The target is a DksA C4-type domain-containing protein from a Myxococcales bacterium, and the sequence used may be a single domain of it. The site lies along one of its helices and takes in a neighbouring strand and turn.

Target sequence: MSDIEAPQWSVQTAETWIKALLPEPVIRSELPGDVVLLQAGDPGQVVVRLKPAALRIGVFSQRWWRDRGVLVDETLIAVPWVRLPSSLVHAQAVVRSLIEAATALRRSRYFHCEVCQQQRPPELQVATSTGKRTCQTCWAEQ

Starting binder, a 66-residue minibinder: NDEDFFFEFEDYEDEDEYGEYYYEYSEKEFLKKIIRFLSNLIKKIPDKSIKKILRNIKKVLEEMLQ

The predicted pose of the binder on its target:
């Protein structure tokens, strides 16, 4: 942090209220470098990394589940702790807004299943060249 | 810098670079950057209902600037 004085927000002071803003379930992991990783949603929607200097908000990527055991989220934005509003209400509003934006971006990649007429995550799409887009659940029930 | 090489690069105007220069940004100026980021994201989203959600989020942040 640029100022020598402790910032109001940090991993320690913000984790609890950031976790409360995330869609459930939230899976918490600790990574090297004093990073806390929060993976949120079922199916996954948002990934948050609480780093010593900044909060990183990312979108679940389908590529992470297919690459050789490495989870690689698509980082959407990084917010330095010192740039978050000092007011809790305002800090929550900023972080909530970014989490919702990441979730919306994830949802924009959903496809429309022509069988159940529901928006489904892209990883559930049946890999087919037929003219009817179908989710795995509907395909299995045929 | 090391774990950030996996990021999508379009529309994240200088966010990674700003991480090294945190000291010069006011809360208000950073809020404006977030709002600009949301505006650009809205342009890329074809889904109308998702756009509406993002516009509402943007409006909330714009009201915080007042």
């Amino acid at each position: 942090m640029s100022d020598i004085e402790a910032p109001q927000w940090s991993v320690q002071t913000a984790e609890t209220w950031i976790k409360a803003l995330l869609p459930e379930p939230v899976i918490r992991s600790e990574l090297p470098g004093d990073v806390v990783l929060l993976q949120a949603g079922d199916p996954g929607q948002v990934v948050v990394r609480l780093k010593p200097a900044a909060l990183r908000i990312g979108v679940f990527s389908q590529r992470w589940w297919r690459d050789r055991g490495v989870l690689v989220d698509e980082t959407l934005i990084a917010v330095p702790w010192v740039r978050l509003p000092s007011s809790l209400v305002h800090a929550q509003a900023v972080v909530r807004s970014l989490i919702e934006a990441a979730t919306a971006l994830r949802r924009s990649r959903y496809f429309h299943c022509e069988v159940c007429q529901q928006q489904r995550p892209p990883e559930l799409q049946v890999a087919t060249s037929t003219g009817k887009r179908t989710c795995q659940t509907c395909w299995a029930e045929q | 810098n090391d774990e950030d090489f996996f990021f999508e690069f379009e529309d994240y105007e200088d966010e990674d670079e700003y991480g090294e220069y945190y000291y010069e940004y006011s809360e208000k100026e950073f809020l404006k950057k977030i709002i600009r980021f949301l505006s650009n994201l809205i342009k890329k989203i074809p889904d109308k209902s998702i756009k509406k959600i993002l516009r509402n989020i943007k409006k909330v942040l714009e009201e915080m600037l007042q």

Every structure and every effect on binding here is computed, not measured. The starting design, which the modelling cannot place reliably on the target, is the initial running best. Each trial makes its replacements in the running best and is compared with it.

Binder residues D4, in the first helix, and I50, in the third, have no dependable target contacts. Is D4E/I50V predicted to improve recognition of the target?

No; predicted recognition is unaffected. One acid grows by a carbon and one hydrophobic side chain loses a carbon. These mild replacements leave the binder without a settled position, and neither is kept.

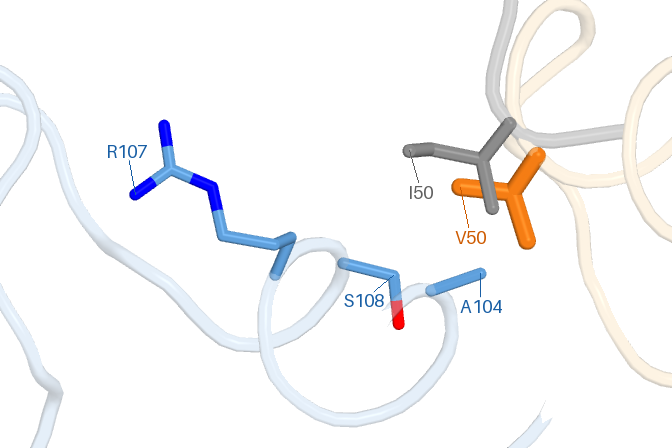
I50V near target A104, R107 and S108, with the old side chain gray, the new one orange and target residues blue. Each close-up shows one of several predicted models, with close polar atoms joined by dashes; some don't hold up in repeat predictions, and the text doesn't count them.

The binder's F30, in the second helix, and L61, in the third, have no established partners. Would F30D/L61N leave predicted binding unaffected?

No, it would drop, and the pair is discarded. There are still no reliable contacts to interpret, but making two hydrophobic side chains polar may remove surface needed for folding or docking.

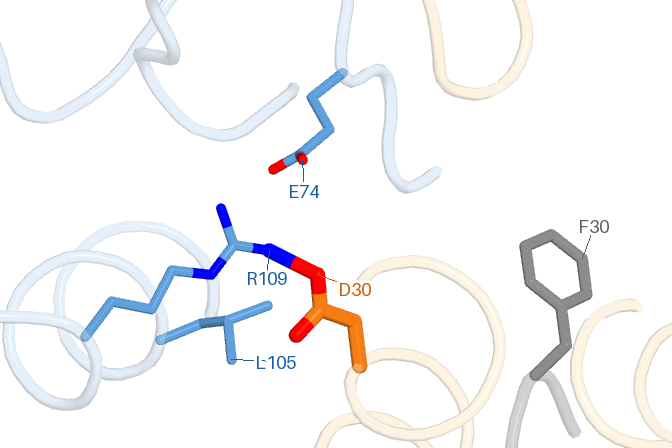
F30D near target E74, L105 and R109, with the old binder overlaid on the new pose.

Neither F6, in the binder's first helix, nor L54, in its third, has a known contact. Is F6L/L54I favourable or unfavourable for predicted binding?

Neither; it looks neutral. Both positions stay hydrophobic, the placement stays uncertain, and the running best stands.

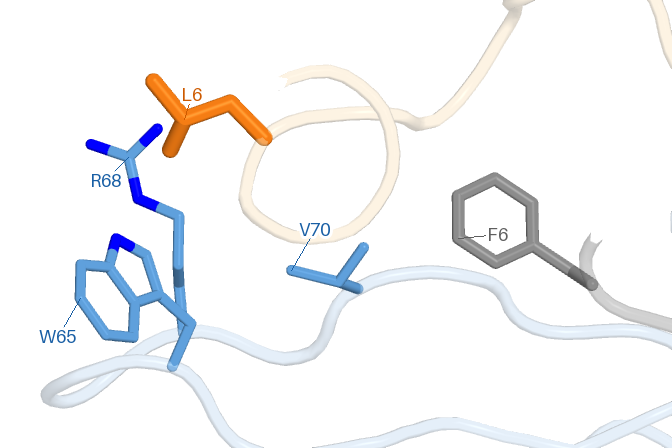
F6L near target W65, R68 and V70, with the old binder overlaid on the new pose.

E15 and Y22 lie in the binder's long loop, without defined contacts. Does E15D/Y22F improve recognition in the prediction?

No, it stays about the same. Shortening an acid and removing a hydroxyl alter the chemistry little. The binder remains unplaced, and the replacements are set aside.

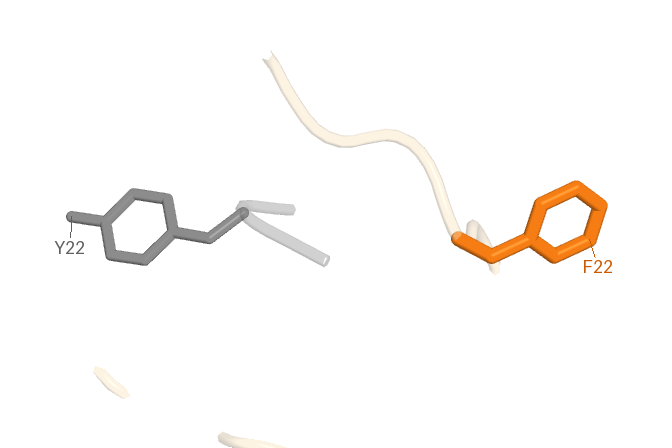
Y22F, with the old binder overlaid on the new pose and no target residue close enough to draw.

The binder's Y25 sits late in that loop and, like F30, has no assignable partner. Is it true that Y25Q/F30Y would leave predicted binding unaffected?

Yes, essentially. Position 25 loses its ring and position 30 gains a hydroxyl, but no trustworthy interface forms. Neither replacement is retained.

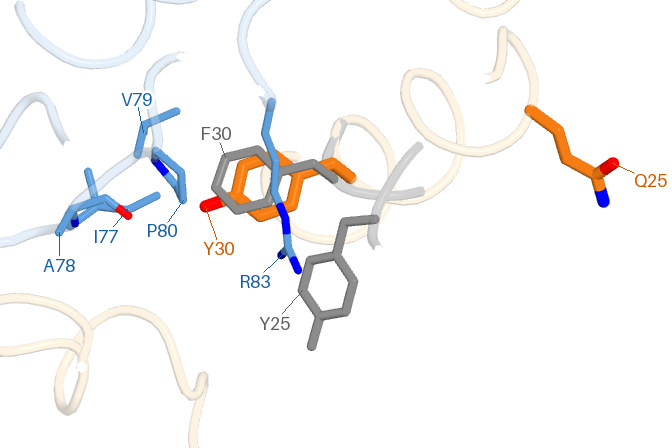
F30Y and Y25Q near target I77, V79, P80 and R83.

F6 and the loop residue S26 have no settled contacts with the target. Is F6Q/S26F expected to help or hinder binding?

Neither, by the prediction. Removing an aromatic ring in one place and adding one in another leaves the docking unresolved, and the starting design stays.

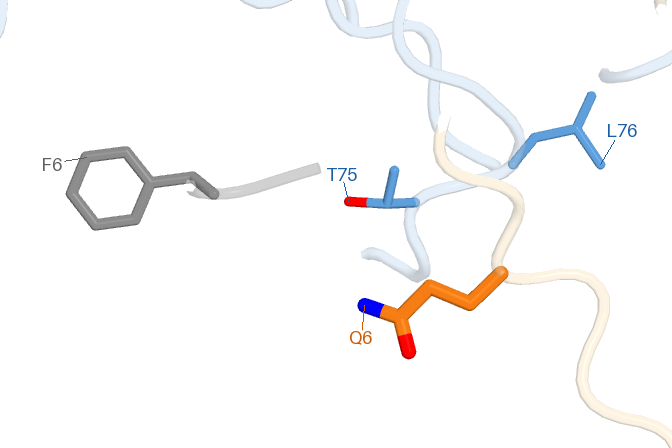
F6Q near target T75 and L76, with the old binder overlaid on the new pose.

The binder's F7, in the first helix, and Y12, in the loop, also lack dependable partners. Does F7L/Y12F confer better predicted recognition?

No; it is much as before. Both new side chains are hydrophobic, yet the binder finds no consistent seat. The pair is dropped.

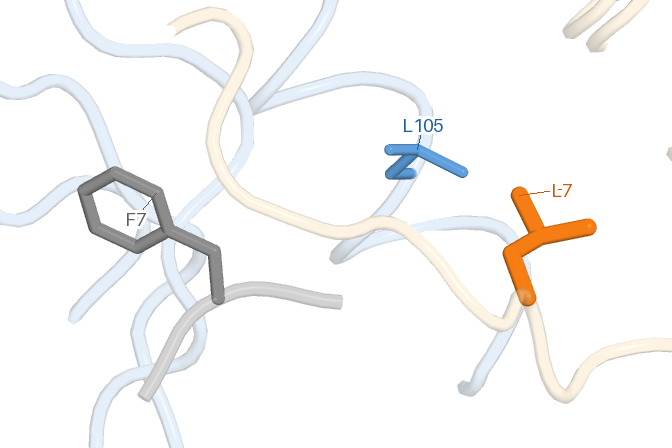
F7L near target L105, with the old binder overlaid on the new pose.

E27 and F37 belong to the binder's second helix and have no established contacts. Would predicted binding be unaffected by E27Y/F37W?

Yes, near enough. The extra aromatic bulk produces no reliable docking and is not carried forward.

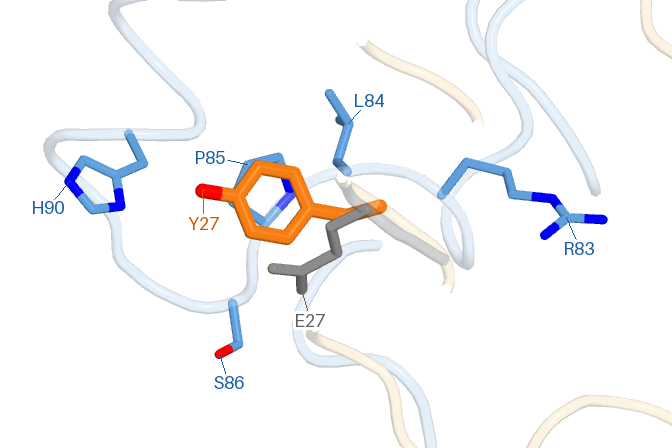
E27Y near target R83, L84, P85, S86 and H90.

No partner can be assigned to Y22, in the binder's loop, or I34, in its second helix. Is Y22H/I34A favourable or unfavourable for binding in the model?

Unfavourable, so it is rejected. Alanine removes most of a hydrophobic side chain, which may weaken helix packing, but without a dependable interface the loss cannot be traced to either replacement.

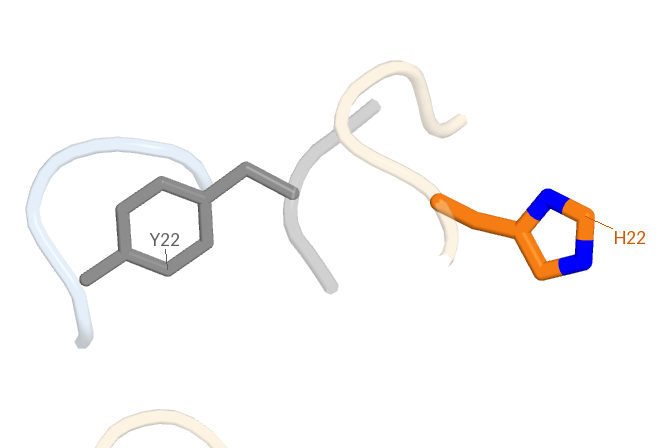
Y22H, with the old binder overlaid on the new pose and no target residue close enough to draw.

F7 and E8 are neighbours in the binder's first helix, with no firm contacts. Is F7Y/E8R predicted to improve recognition?

No; it is about unchanged. Y7 just grazes the target's V72, and R8 finds no lasting partner. So light a touch probably contributes little, and the running best stands.

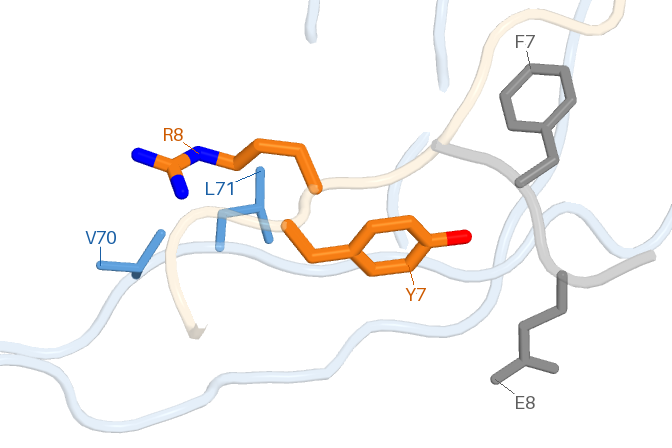
F7Y and E8R near target V70 and L71, with the old binder overlaid on the new pose.

E27 lies at the start of the binder's second helix and I57 in its third, both without defined partners. Would E27T/I57E leave predicted binding unaffected?

No, it would rise greatly, and this design becomes the running best. The binder now docks convincingly. T27 hydrogen-bonds to the backbone of the target's R83 and rests against R83 and P85. E57 lies against the target's R96, S97 and E100 and forms a salt bridge with R96.

Threonine is short enough to bring a hydroxyl close to a backbone turn, and glutamate suits a polar patch where isoleucine offers no hydrogen bonds. Together they plausibly fix the binder's orientation, though this trial cannot divide the credit.

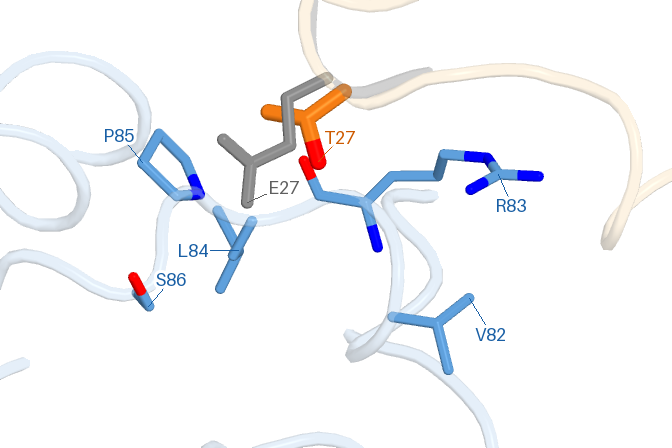
E27T near target V82, R83, L84, P85 and S86.

The binder's E8 has no lasting contact, while L61 packs against the target's A93, V94 and S97. Is E8R/L61T favourable or unfavourable for predicted binding?

Strongly unfavourable. Reliable docking is lost, and the pair is discarded. Threonine is shorter, more polar and less suited to a helix than leucine, so it probably covers this patch poorly. That fits the earlier drop with asparagine here, although neither trial changes position 61 alone.

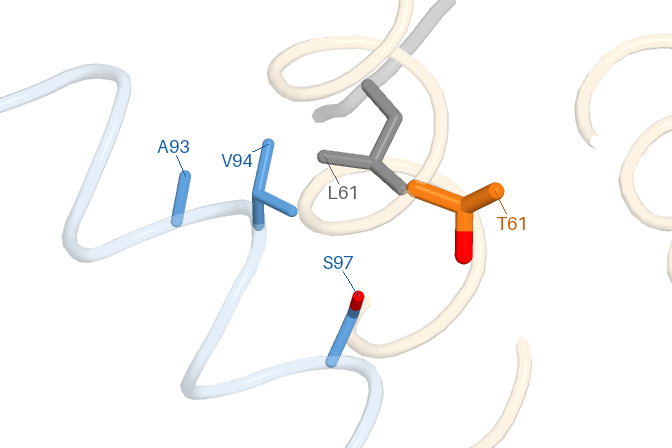
L61T near target A93, V94 and S97, with the variant overlaid on the earlier design's pose.

The binder's E15 makes no steady contact, and F30 rests on the target's V79, P80 and R83. Does E15A/F30L improve predicted recognition?

Yes, it improves, and both replacements join the running best. The binder shifts, with L30 keeping V79 and R83 but leaving P80, while A15 stays clear of the target. A smaller hydrophobic side chain may let the helix settle more comfortably. Removing a charge from the acidic loop could also contribute.

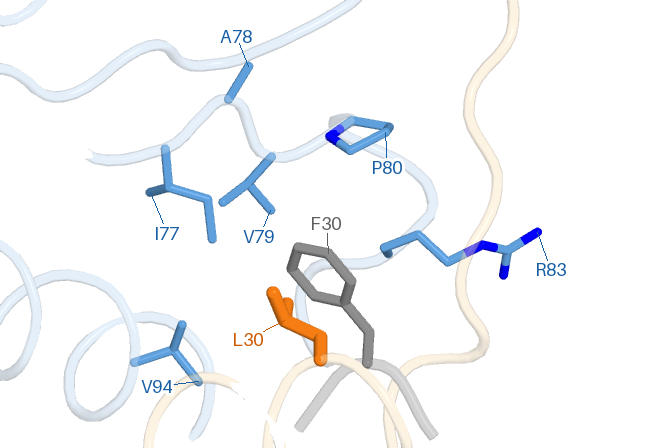
F30L near target I77, V79, P80, R83 and V94.

Neither D4 nor the loop residue G19 is in regular contact with the target. Is it true that D4K/G19E would leave predicted binding unaffected?

Yes, essentially. Neither new charge finds a steady partner, which probably explains the indifference. The backbone of the binder's Y23 gains a hydrogen bond to the target's R83 without evident benefit, and the running best stands.

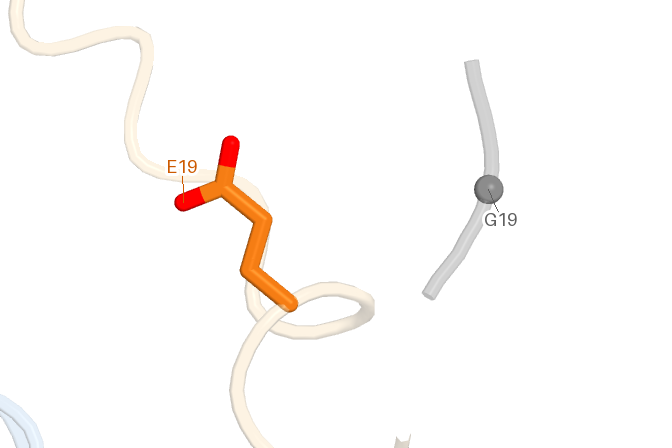
G19E, with the old binder overlaid on the new pose and no target residue close enough to draw.

P46, in the loop between the binder's second and third helices, has no steady target contact, while M64 lies against the target's H90. Is P46S/M64L expected to help or hinder binding?

It hinders predicted binding severely and is rejected. The binder moves, yet L64 still meets H90 and S46 still has no partner, so the contacts do not explain the loss. Proline may brace the link between the helices, or flexible methionine may fit better than branched leucine.

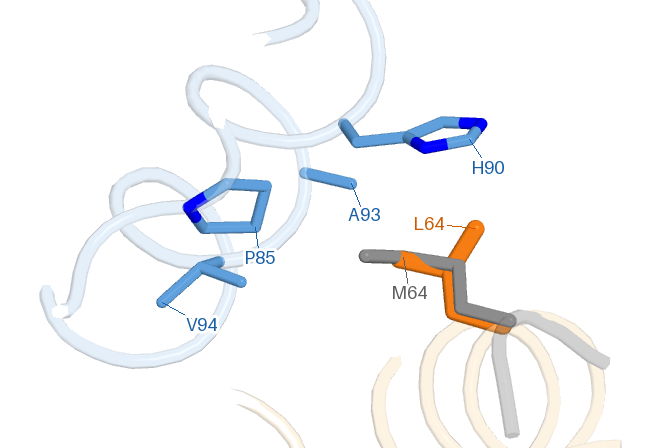
M64L near target P85, H90, A93 and V94.

The binder's loop residues G19 and Y23 have no lasting target contacts. Does G19E/Y23A confer improved recognition in the model?

No; predicted recognition is unaffected, and the pair is not kept. The binder shifts, E19 brushes the target's P80 and V82, and A23 makes no steady contact. The ring at position 23 appears dispensable.

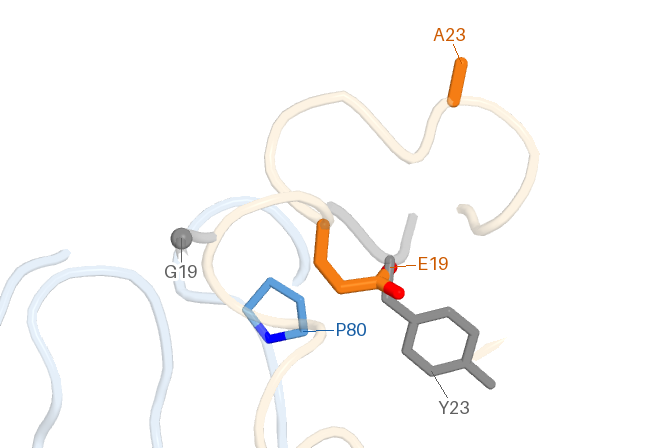
G19E and Y23A near target P80, with the old binder overlaid on the new pose.

Y23 has no steady partner, whereas the binder's L54 packs against the target's E100 and A104. Would Y23A/L54F leave predicted binding unaffected?

No, it would fall sharply. The binder no longer docks reliably, and the running best stays. Since Y23A is tolerated in the previous trial, L54F is the likelier cause. The target's small A104 lets the helices approach closely, and a rigid ring may not fit between them.

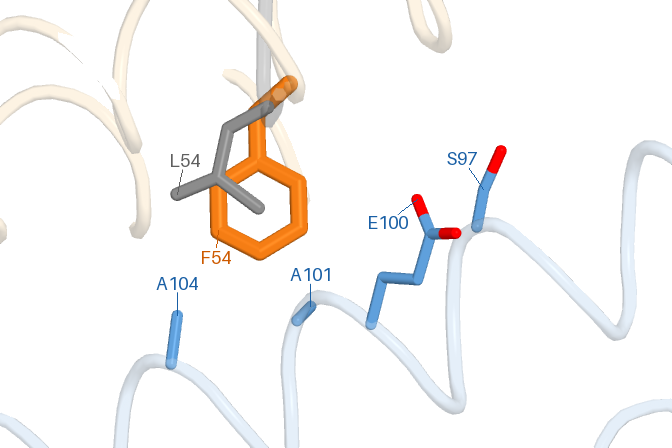
L54F near target S97, E100, A101 and A104.

The binder's E57 touches the target's R96, S97 and E100, with a salt bridge to R96, while Y23 has no regular contact. Is Y23W/E57I favourable or unfavourable for predicted binding?

Very unfavourable, and it is discarded. Restoring the original isoleucine coincides with the loss of dependable docking, even with T27 present. A hydrophobic side chain probably leaves the target's polar groups unsatisfied here, though the bulky W23 may share the blame.

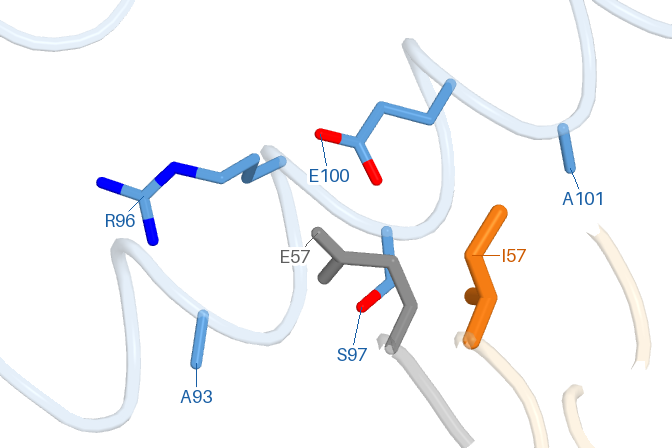
E57I near target A93, R96, S97, E100 and A101.

The binder's Y25 leans on the target's R83 and hydrogen-bonds to it through its own backbone, while E57 holds its contacts with R96, S97 and E100. Is Y25L/E57N predicted to improve recognition?

No; it is about the same, and the running best stands. L25 loses the packing but keeps the backbone bond, which needs no particular side chain. N57 gives up the salt bridge, stays against S97 and hydrogen-bonds to E100. As the binder shifts, its I45 reaches the target's A104 and its L54 leaves E100. Position 57 therefore seems to need a polar side chain more than a negative charge.

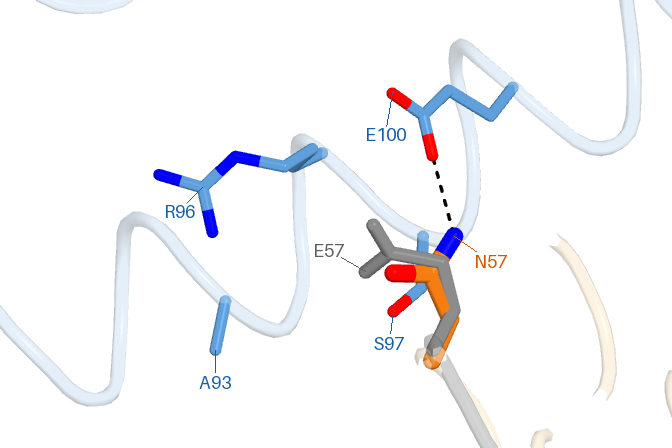
E57N near target A93, R96, S97 and E100.

The best design overall carries E15A/E27T/F30L/I57E. Its interface is modelled with confidence, and its predicted binding is far better than that of the starting design.

Final binder: NDEDFFFEFEDYEDADEYGEYYYEYSTKELLKKIIRFLSNLIKKIPDKSIKKILRNEKKVLEEMLQ

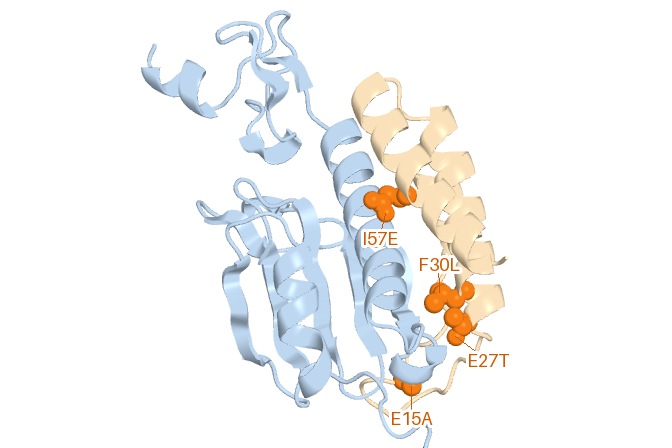
The whole final complex, with the target pale blue, the binder pale orange and the side chains that differ from the start as orange spheres.

What does this target want from a binder?

The predictions favor two helices with hydrophobic faces, bordered by well-placed polar groups. On the binder's second helix, L30 covers the target's V79 and R83, I34 meets L98, F37 meets L76 and A101, and L41 meets A101 and L105. On the third, I50, I53 and L54 lie along the target's E100 and A104, L61 covers A93, V94 and S97, and M64 meets H90. The first helix adds F9 against the target's I77 and a salt bridge from D2 to R109, neither tested by replacement.

The favored polar groups are a short hydrogen-bonding side chain at binder position 27, facing the backbone of the target's R83, and glutamate or asparagine at 57, facing R96, S97 and E100. The backbone at 25 also bonds to R83, while the loop side chains at 19 and 25 appear forgiving.

Because every trial pairs two replacements, the cautions are inferences. The predictions argue against isoleucine at 57, a ring at 54, small polar residues at 61, and changing P46 and M64 together. More tentatively, they favor keeping a substantial hydrophobic side chain at both 30 and 34.